# Side-chain replacements in a nanobody against a YgdI/YgdR family lipoprotein

This site on a Periweissella YgdI/YgdR family lipoprotein posed a mixed chemical problem. A nonpolar helical patch lay alongside acidic side chains and a strand with backbone groups open to hydrogen bonding, so a binder had to bury hydrocarbon while satisfying nearby polar atoms. The structures described here, and the binding outcomes drawn from them, were computed rather than measured.

Target sequence (possibly one domain of the protein): MLKKLLLIPLAATSGLLLAGCGSSTLDGSYKGHLNLIGTRSTETLEFNGHHVTALQNGAKTGETGTYVLNGKQVKLNIDNAHMTFNVTNHGNDLVVTDADGIKALAHGTPYLKIAGQ

Starting nanobody: QVQLVESGGGLVQPGGSLRLSCAASGFTFSIDGMAWFRQAPGKEREGVSWLNLGTGKTTYVDSVKDRFTISRHNANNTVYLQMNMLKPEDTAIYYCAALRARRRGGGLSITAYWGQGTQVTVSS

In silico complex, binder last:
């Protein structure tokens, strides 16, 4: 009785988790090159599961954020800073469509997937 | 001959309002955004508000959100900053900036063209 209940719920849970693999996620890291009013930097967005981390010149810039992938649109939130991208080039490019602050002028800027991911 | 001229600064009591204006002229190229920056004594120049001229989107730093409004009159190259509920901490030289965005080699480069600034002083 206990073995059957544990195996059935565990198998159902495992099957449910596998069925949940239909949730869209990004993996890997995408790099953008920025020169904002004379300040040059590289911004890397690291996607792992449903989380995203931003690094500026290799250093983490804040808390790990979240994102939603809906079709070919990514909406991310890191420390209440929002950015939106279109996924293009077979998943290798994130192209900015909207952002907060000075990056609101970043429409069309590509973040390119880092090779070997 | 790119030129930006700010006006509308002055002395105001805490809780008061000012409207800054920025007249931009002499551009032979597209300007992608307009912005207001400020510099308090002994501090670095900081961004306050941004306007995307293509989309009309506005954004603000948290410290001025709900108090300051950046706007543009459609018929001219004048940008405004309406500043309400002013605090002593808002005391600074306010600079208008025209922002040009270029997308080269897979990167973003933003260049600022600056006005000479207008003083805002919030004091009793």
């Amino acid at each position: 009785m206990l073995k059957k209940l544990l195996l059935i719920p565990l198998a159902a849970t495992s099957g449910l988790l596998l069925a949940g693999c239909g949730s869209s996620t990004l993996d890997g890291s995408y790099k953008g090159h920025l020169n904002l009013i004379g300040t040059r930097s590289t911004e890397t967005l690291e996607f792992n599961g449903h989380h995203v981390t931003a690094l500026q010149n290799g250093a983490k810039t804040g808390e790990t954020g979240t994102y939603v992938l809906n079709g070919k649109q990514v909406k991310l939130n890191i420390d209440n800073a929002h950015m939106t991208f279109n996924v293009t080039n077979h998943g290798n490019d994130l192209v900015v469509t909207d952002a907060d602050g000075i990056k609101a002028l970043a429409h069309g800027t590509p973040y390119l997937k880092i090779a070997g991911q | 001959q790119v030129q930006l001229v700010e006006s509308g600064g002055g002395l105001v009591q805490p809780g008061g309002s000012l409207r800054l204006s920025c007249a931009a002229s002499g551009f032979t190229f597209s300007i992608d955004g307009m912005a207001w920056f400020r510099q308090a004594p002994g501090k670095e120049r900081e961004g306050v508000s941004w306007l995307n001229l293509g989309t009309g989107k506005t954004t603000y730093v948290d410290s001025v959100k709900d108090r300051f409004t950046i706007s543009r009159h459609n018929a001219n190259n004048t940008v405004y900053l309406q500043m309400n509920m002013l605090k002593p901490e808002d005391t600074a030289i306010y600079y208008c900036a025209a922002l040009r965005a270029r997308r080269r080699g897979g990167g973003l480069s933003i260049t600022a063209y600056w006005g000479q600034g207008t003083q805002v002083t919030v004091s009793s």

Numbering is sequential along each chain, not by an antibody scheme. Residues belong to the binder unless marked as the target's. Each variant was compared with the parent sequence, the best design up to that point, and its replacements were carried forward only where stated.

Initially, the binder's CDR3 loop paired with the target segment from His33 to Ile37, while CDR2 met target residues Asp98 to Leu105.

## Variant 1

Introduced together, Asn52 to Leu and Lys57 to Tyr (CDR2), with Gly107 to His and Ala112 to Trp (CDR3), severely impaired predicted binding. No reliable complex emerged. In the parent, Asn52 hydrogen-bonded to the backbone of target Ala104, and Lys57 formed salt bridges with target Asp98 and Asp100. Losing these polar partners may have mattered, as may adding bulk at Ala112, which rested against target Ile37.

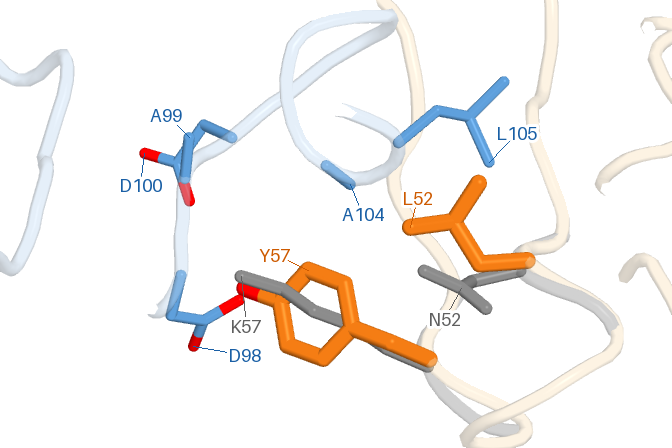
Lys57 to Tyr and Asn52 to Leu overlaid on the parent pose near target Asp98, Asp100 and Ala104, with old side chains gray, new ones orange and target residues blue. Dashes in these pictures mark polar contacts in a single prediction; some don't hold up in repeat predictions, and the text doesn't count them.

## Variant 2

In the Asn52 to Ile, Lys57 to Asn variant, predicted recognition of the target was far poorer. The binder again found no dependable pose, this time with only CDR2 altered. Isoleucine has no side-chain hydrogen-bond donor, and asparagine lacks the charge and reach of lysine, so either replacement could have been responsible.

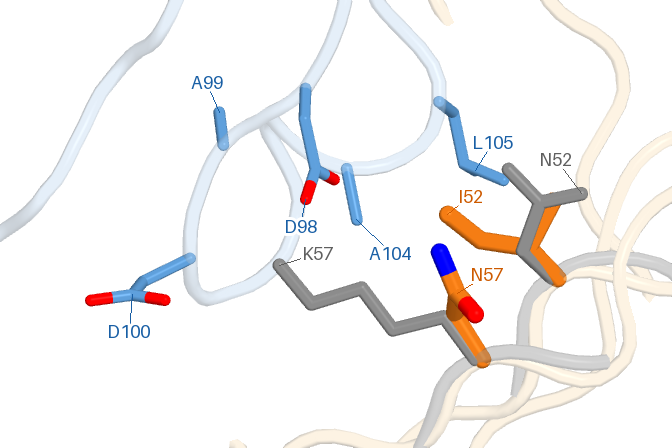
Lys57 to Asn and Asn52 to Ile overlaid on the parent pose near target Asp98, Asp100 and Ala104.

## Variant 3

The variant combining Asp32 to Ile (CDR1) and Gly106 to Leu (CDR3) was predicted to be a much worse binder than the parent. Its placement was uncertain. The original residues had only grazed target Leu105 and Pro110, respectively, so lost contacts did not explain the result.

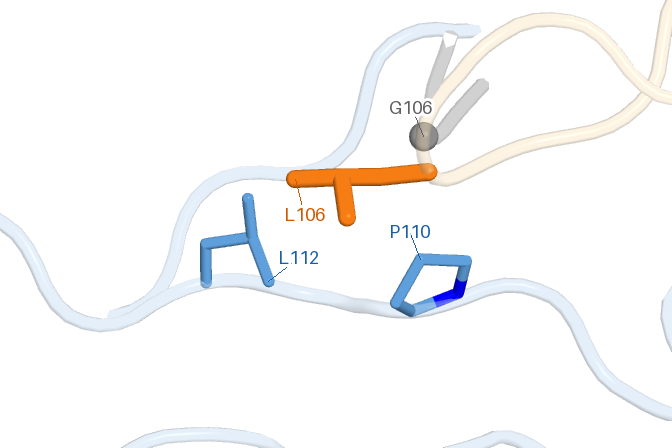
Gly106 to Leu overlaid on the parent pose near target Pro110 and Leu112.

## Variant 4

Predicted binding after Gly106 to Ser was about the same. Serine made a main-chain hydrogen bond with target His33 and lay against target Leu112, while Arg103 lost its packing on target His107. A small polar side chain apparently fitted here without net benefit.

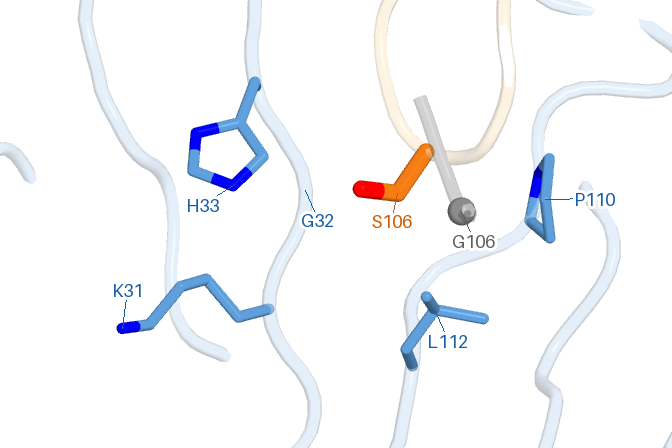
Gly106 to Ser near target His33, Pro110 and Leu112.

## Variant 5

With Asp32 to Gly, Lys57 to Leu, Arg103 to Tyr and Leu108 to Ala in place, the binder was predicted to fall far below the parent. No trustworthy pose was obtained. Leucine could not maintain the Lys57 salt bridges, and alanine removed most of a CDR3 side chain that had packed against target Leu34, Ala106 and Thr109. Both were plausible costs, although neither was isolated.

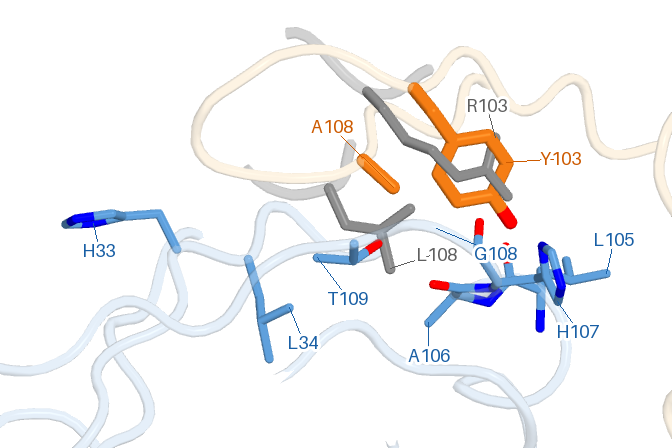
Leu108 to Ala and Arg103 to Tyr overlaid on the parent pose near target Leu34, Leu105 and His107.

## Variant 6

Introduced together, Asp32 to Trp and Ser109 to Asp (CDR3) were a major setback for predicted binding. The complex could not be modelled with confidence, and the faint original contacts, with target Leu105 and Asn35 respectively, offered no explanation. Every variant lacking Asp32 had fared badly, hinting at a role in loop shape, but each carried other replacements.

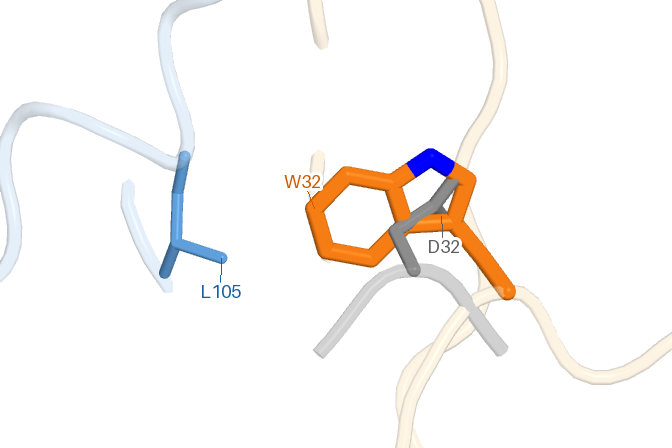
Asp32 to Trp near target Leu105.

## Variant 7

When introduced into this binder, Gly106 to Asn improved predicted binding. Like serine, asparagine made a main-chain hydrogen bond with target His33 and touched target Leu112. It also hydrogen-bonded to the backbone of target Lys31 and packed on target Gly32. This added reach along the target chain may have outweighed the packing lost by Arg103 and Leu108. The variant became the parent sequence.

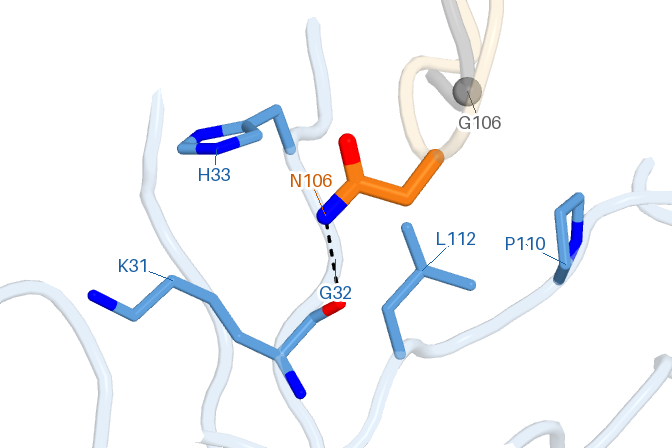
Gly106 to Asn near target Lys31, Gly32, His33 and Leu112.

## Variant 8

In the Asn52 to Lys, Arg103 to Leu variant, predicted recognition was essentially intact. Lysine, also a hydrogen-bond donor, preserved the bond to target Ala104. Leucine exchanged the arginine's hydrogen bonds to the backbone of target Leu105 and His107 for packing on target Gly108 and Thr109. Asn106 lost its hydrogen bonds while Thr59 and Leu108 gained packing, suggesting that gains and losses roughly cancelled.

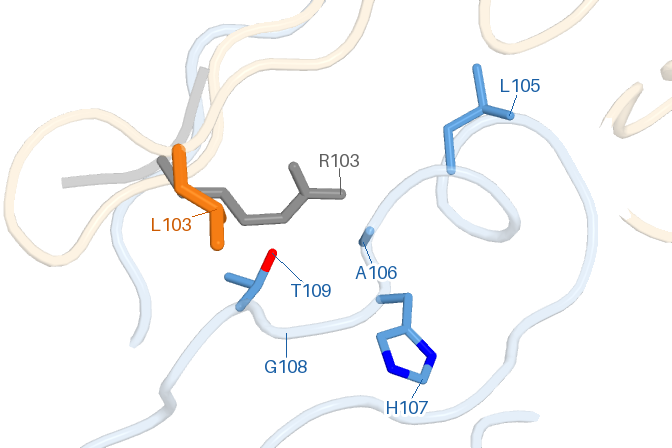
Arg103 to Leu near target Leu105, His107, Gly108 and Thr109.

## Variant 9

The variant with Thr59 to Ala (CDR2) and Arg103 to Val was a worse predicted binder than the parent. Valine packed on the same target residues as leucine had, and Asn106 again lost its bond to target Lys31. Alanine still touched target Gly101 but no longer hydrogen-bonded to its backbone, making the missing threonine hydroxyl the likelier, though unproven, cause.

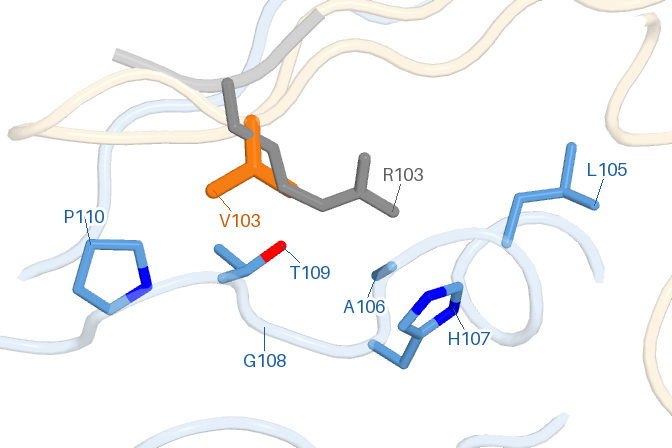
Arg103 to Val near target His107, Gly108 and Thr109.

## Variant 10

Predicted binding after Asn52 to Tyr and Asn106 to Gln was much weaker. Tyrosine packed on target Ala104 and Leu105, but its hydrogen bond went to target Gly101 instead of Ala104. Glutamine, one methylene longer than asparagine, lay against target Pro110 and Leu112 without bonding to target Lys31 or His33. Either change in polar geometry could have contributed.

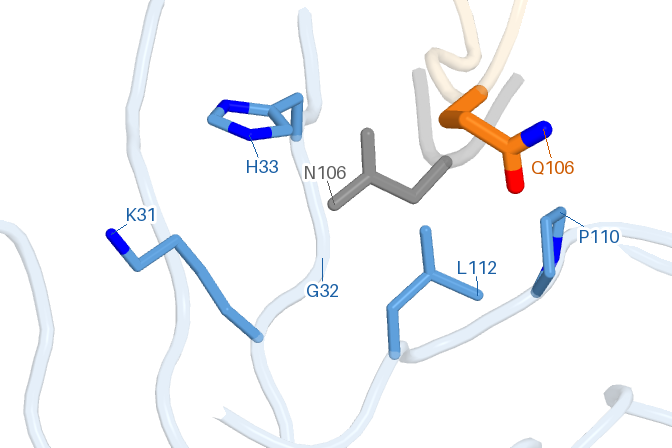
Asn106 to Gln near target Lys31, His33, Pro110 and Leu112.

## Variant 11

With Asn52 to Lys, Arg103 to Leu, Leu108 to Ile and Ser109 to Thr in place, the binder was predicted to outperform the parent. The first two replacements had been neutral together in variant 8, which pointed to the latter pair. Ile108 kept the main-chain bonds to target His33 and Asn35 and packed on target Leu34, Ala106 and Thr109. The binder's new Thr109 settled against target Asn35. Both residues are β-branched and favor extended backbones, so they may have steadied the strand pairing, even though Asn106 lost its hydrogen bonds. All four replacements were carried forward.

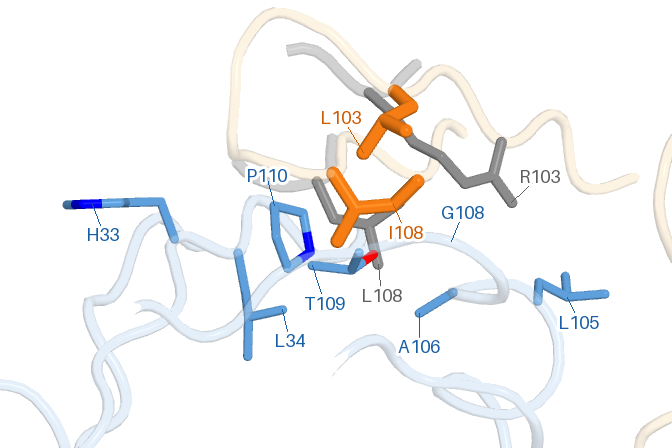
Leu108 to Ile and Arg103 to Leu near target Leu34, Ala106, Gly108 and Thr109.

## Variant 12

Introduced together, Thr28 to Ile (CDR1) and Gly107 to Glu were an improvement for predicted binding. Glycine had only brushed target His33, whereas glutamate packed along target His33, Asn35 and Arg40 and formed a salt bridge with that arginine. Position 28 had no persistent target contact in either form, so the charge pair was the probable, but not isolated, source of the gain. Leu103 shifted onto target Pro110, which Asn106 now also contacted. Both replacements entered the parent sequence.

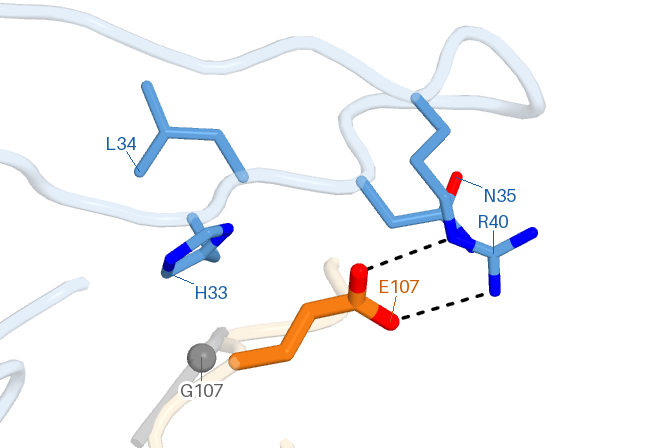
Gly107 to Glu near target His33, Asn35 and Arg40.

## Variant 13

When introduced into this binder, Thr59 to Ile and Ala112 to Val greatly impaired predicted binding. No convincing pose remained. Isoleucine, like alanine earlier, lacked a hydroxyl for the backbone of target Gly101, while valine may have crowded target Ile37.

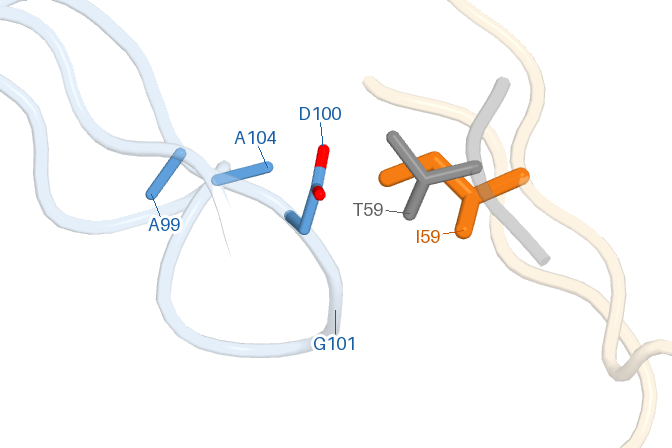
Thr59 to Ile near target Asp100 and Gly101.

## Variant 14

In the variant with Gly33 to Lys (CDR1) and Leu99 to Trp, Ile108 to Ser and Ile110 to Asp (CDR3), predicted recognition was far poorer. The binder could not be placed reliably. Ile110 had nestled among target Leu36, Ile102 and Leu105, where burying a carboxylate would be costly. Serine removed nonpolar bulk at 108, and the other two replacements enlarged residues beside target Leu105. Any of these could have disrupted the fit.

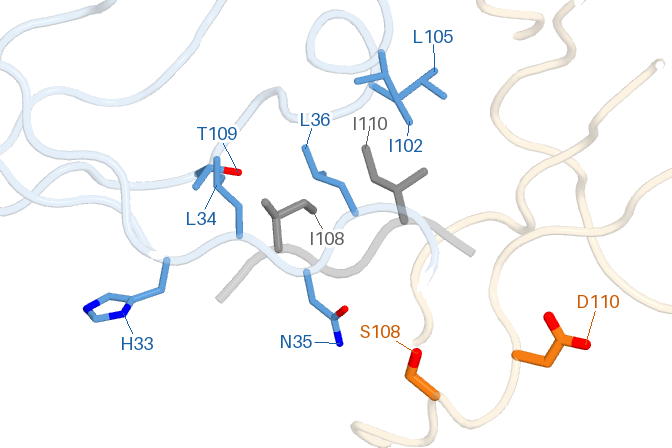
Ile108 to Ser and Ile110 to Asp overlaid on the parent pose near target Leu34, Leu36, Ile102 and Leu105.

## Variant 15

The Glu107 to Tyr, Ile110 to Tyr variant was predicted to be a much worse binder than the parent. Its binding mode was unresolved. One tyrosine removed the charge facing target Arg40, and the other may have been too large for the aliphatic cluster around position 110.

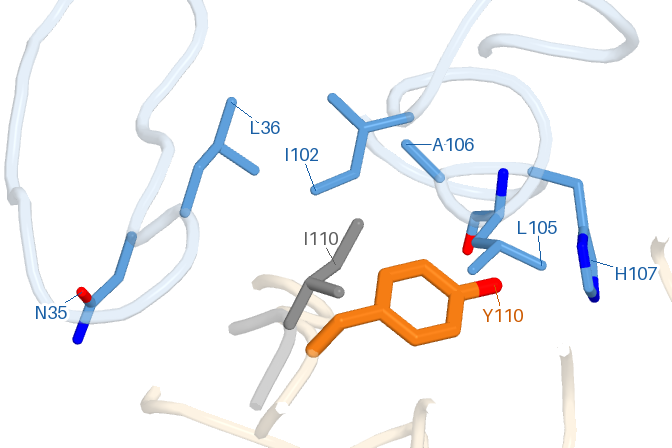
Ile110 to Tyr overlaid on the parent pose near target Leu36, Ile102 and Leu105.

## Variant 16

Predicted binding after Lys52 to Phe and Ile110 to Leu was far weaker. Leucine retained the contacts of isoleucine, but phenylalanine kept only the packing on target Leu105 and lost the bond to target Ala104. The pose shifted, costing hydrogen bonds from Lys57 to target Ala99 and from framework Asp62 to target Asn80. These losses implicated position 52, although an effect of leucine's different branching was not excluded.

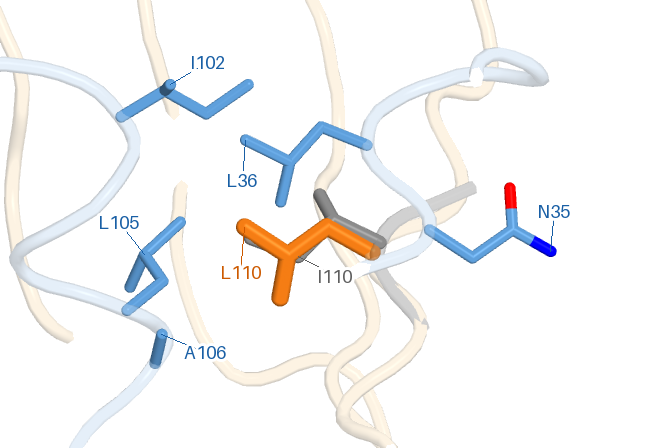
Ile110 to Leu near target Leu36, Ile102 and Leu105.

## Variant 17

With Asn106 to Gly and Thr109 to Asp in place, the binder roughly matched the parent in predicted binding. Asn106 had by then been packing only on target Pro110, so glycine apparently gave up little. Aspartate maintained the contact with target Asn35, and Glu107 gained one with target Leu34. This tolerance cast further suspicion on Asp32 to Trp in variant 6, although the background differed.

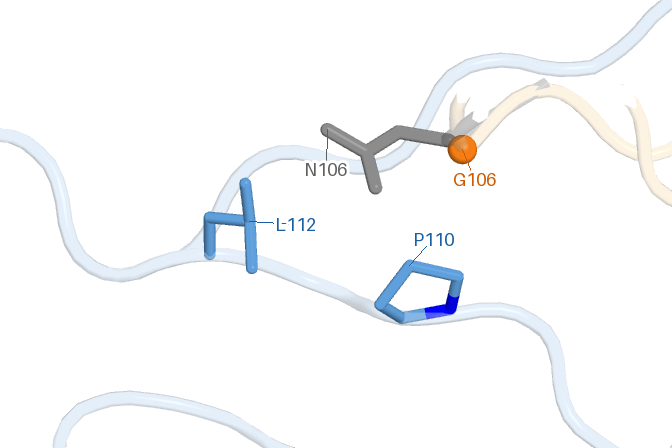
Asn106 to Gly near target Pro110 and Leu112.

## Variant 18

Introduced together, Asn106 to Val and Ile108 to Tyr were a setback for predicted binding. Valine packed on target His33 and Pro110. Tyrosine preserved the strand pairing and added hydrogen bonds to the backbone of target Leu105 and His107, but lost contact with target Leu34. Asp62 also lost its bond to target Asn80, and Ala101 its packing on target Leu105. The new bonds may not have compensated for a poorer overall fit.

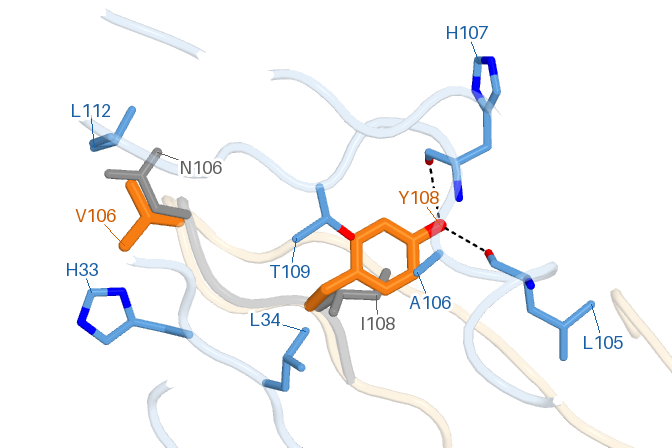
Ile108 to Tyr and Asn106 to Val near target His33, Leu34, Leu105 and His107.

## What the predictions favored

Variant 12 was the best design, with a confidently modelled interface and far better predicted binding than the starting nanobody. It carried Thr28 to Ile, Asn52 to Lys, Arg103 to Leu, Gly106 to Asn, Gly107 to Glu, Leu108 to Ile and Ser109 to Thr.

Final sequence: QVQLVESGGGLVQPGGSLRLSCAASGFIFSIDGMAWFRQAPGKEREGVSWLKLGTGKTTYVDSVKDRFTISRHNANNTVYLQMNMLKPEDTAIYYCAALRARLRGNEITITAYWGQGTQVTVSS

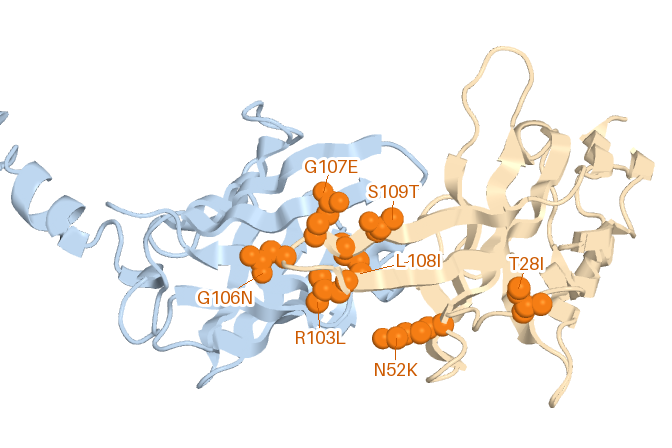
The final complex, with the target pale blue, the binder pale orange and side chains differing from the start shown as orange spheres.

The predictions favored a CDR3 strand paired with the backbone of target His33, Asn35 and Ile37. Isoleucines at 108 and 110 supplied aliphatic packing against target Leu34, Leu36, Ile102 and Leu105, while glutamate at 107 complemented target Arg40. Target Ile37 was covered by the small Ala112 and framework Phe37 and Trp114.

In CDR2, where Trp50 lay against target Gly101 and Ile102, the models favored precisely placed polar groups: asparagine or lysine at 52 for the backbone of target Ala104, lysine at 57 for target Asp98, and threonine at 59 for the backbone of target Gly101. Positions 103 and 109 were more permissive, and the advantage of asparagine at 106 appeared to depend on its neighbors.

Most replacements were tested in combination, so individual penalties remained inferences. With that limit, the predictions argued against replacing Asp32, enlarging Ala112, removing the charges at 57 or 107, placing nonpolar or aromatic residues at 52 or 59, and putting small, charged or aromatic side chains at 108 or 110.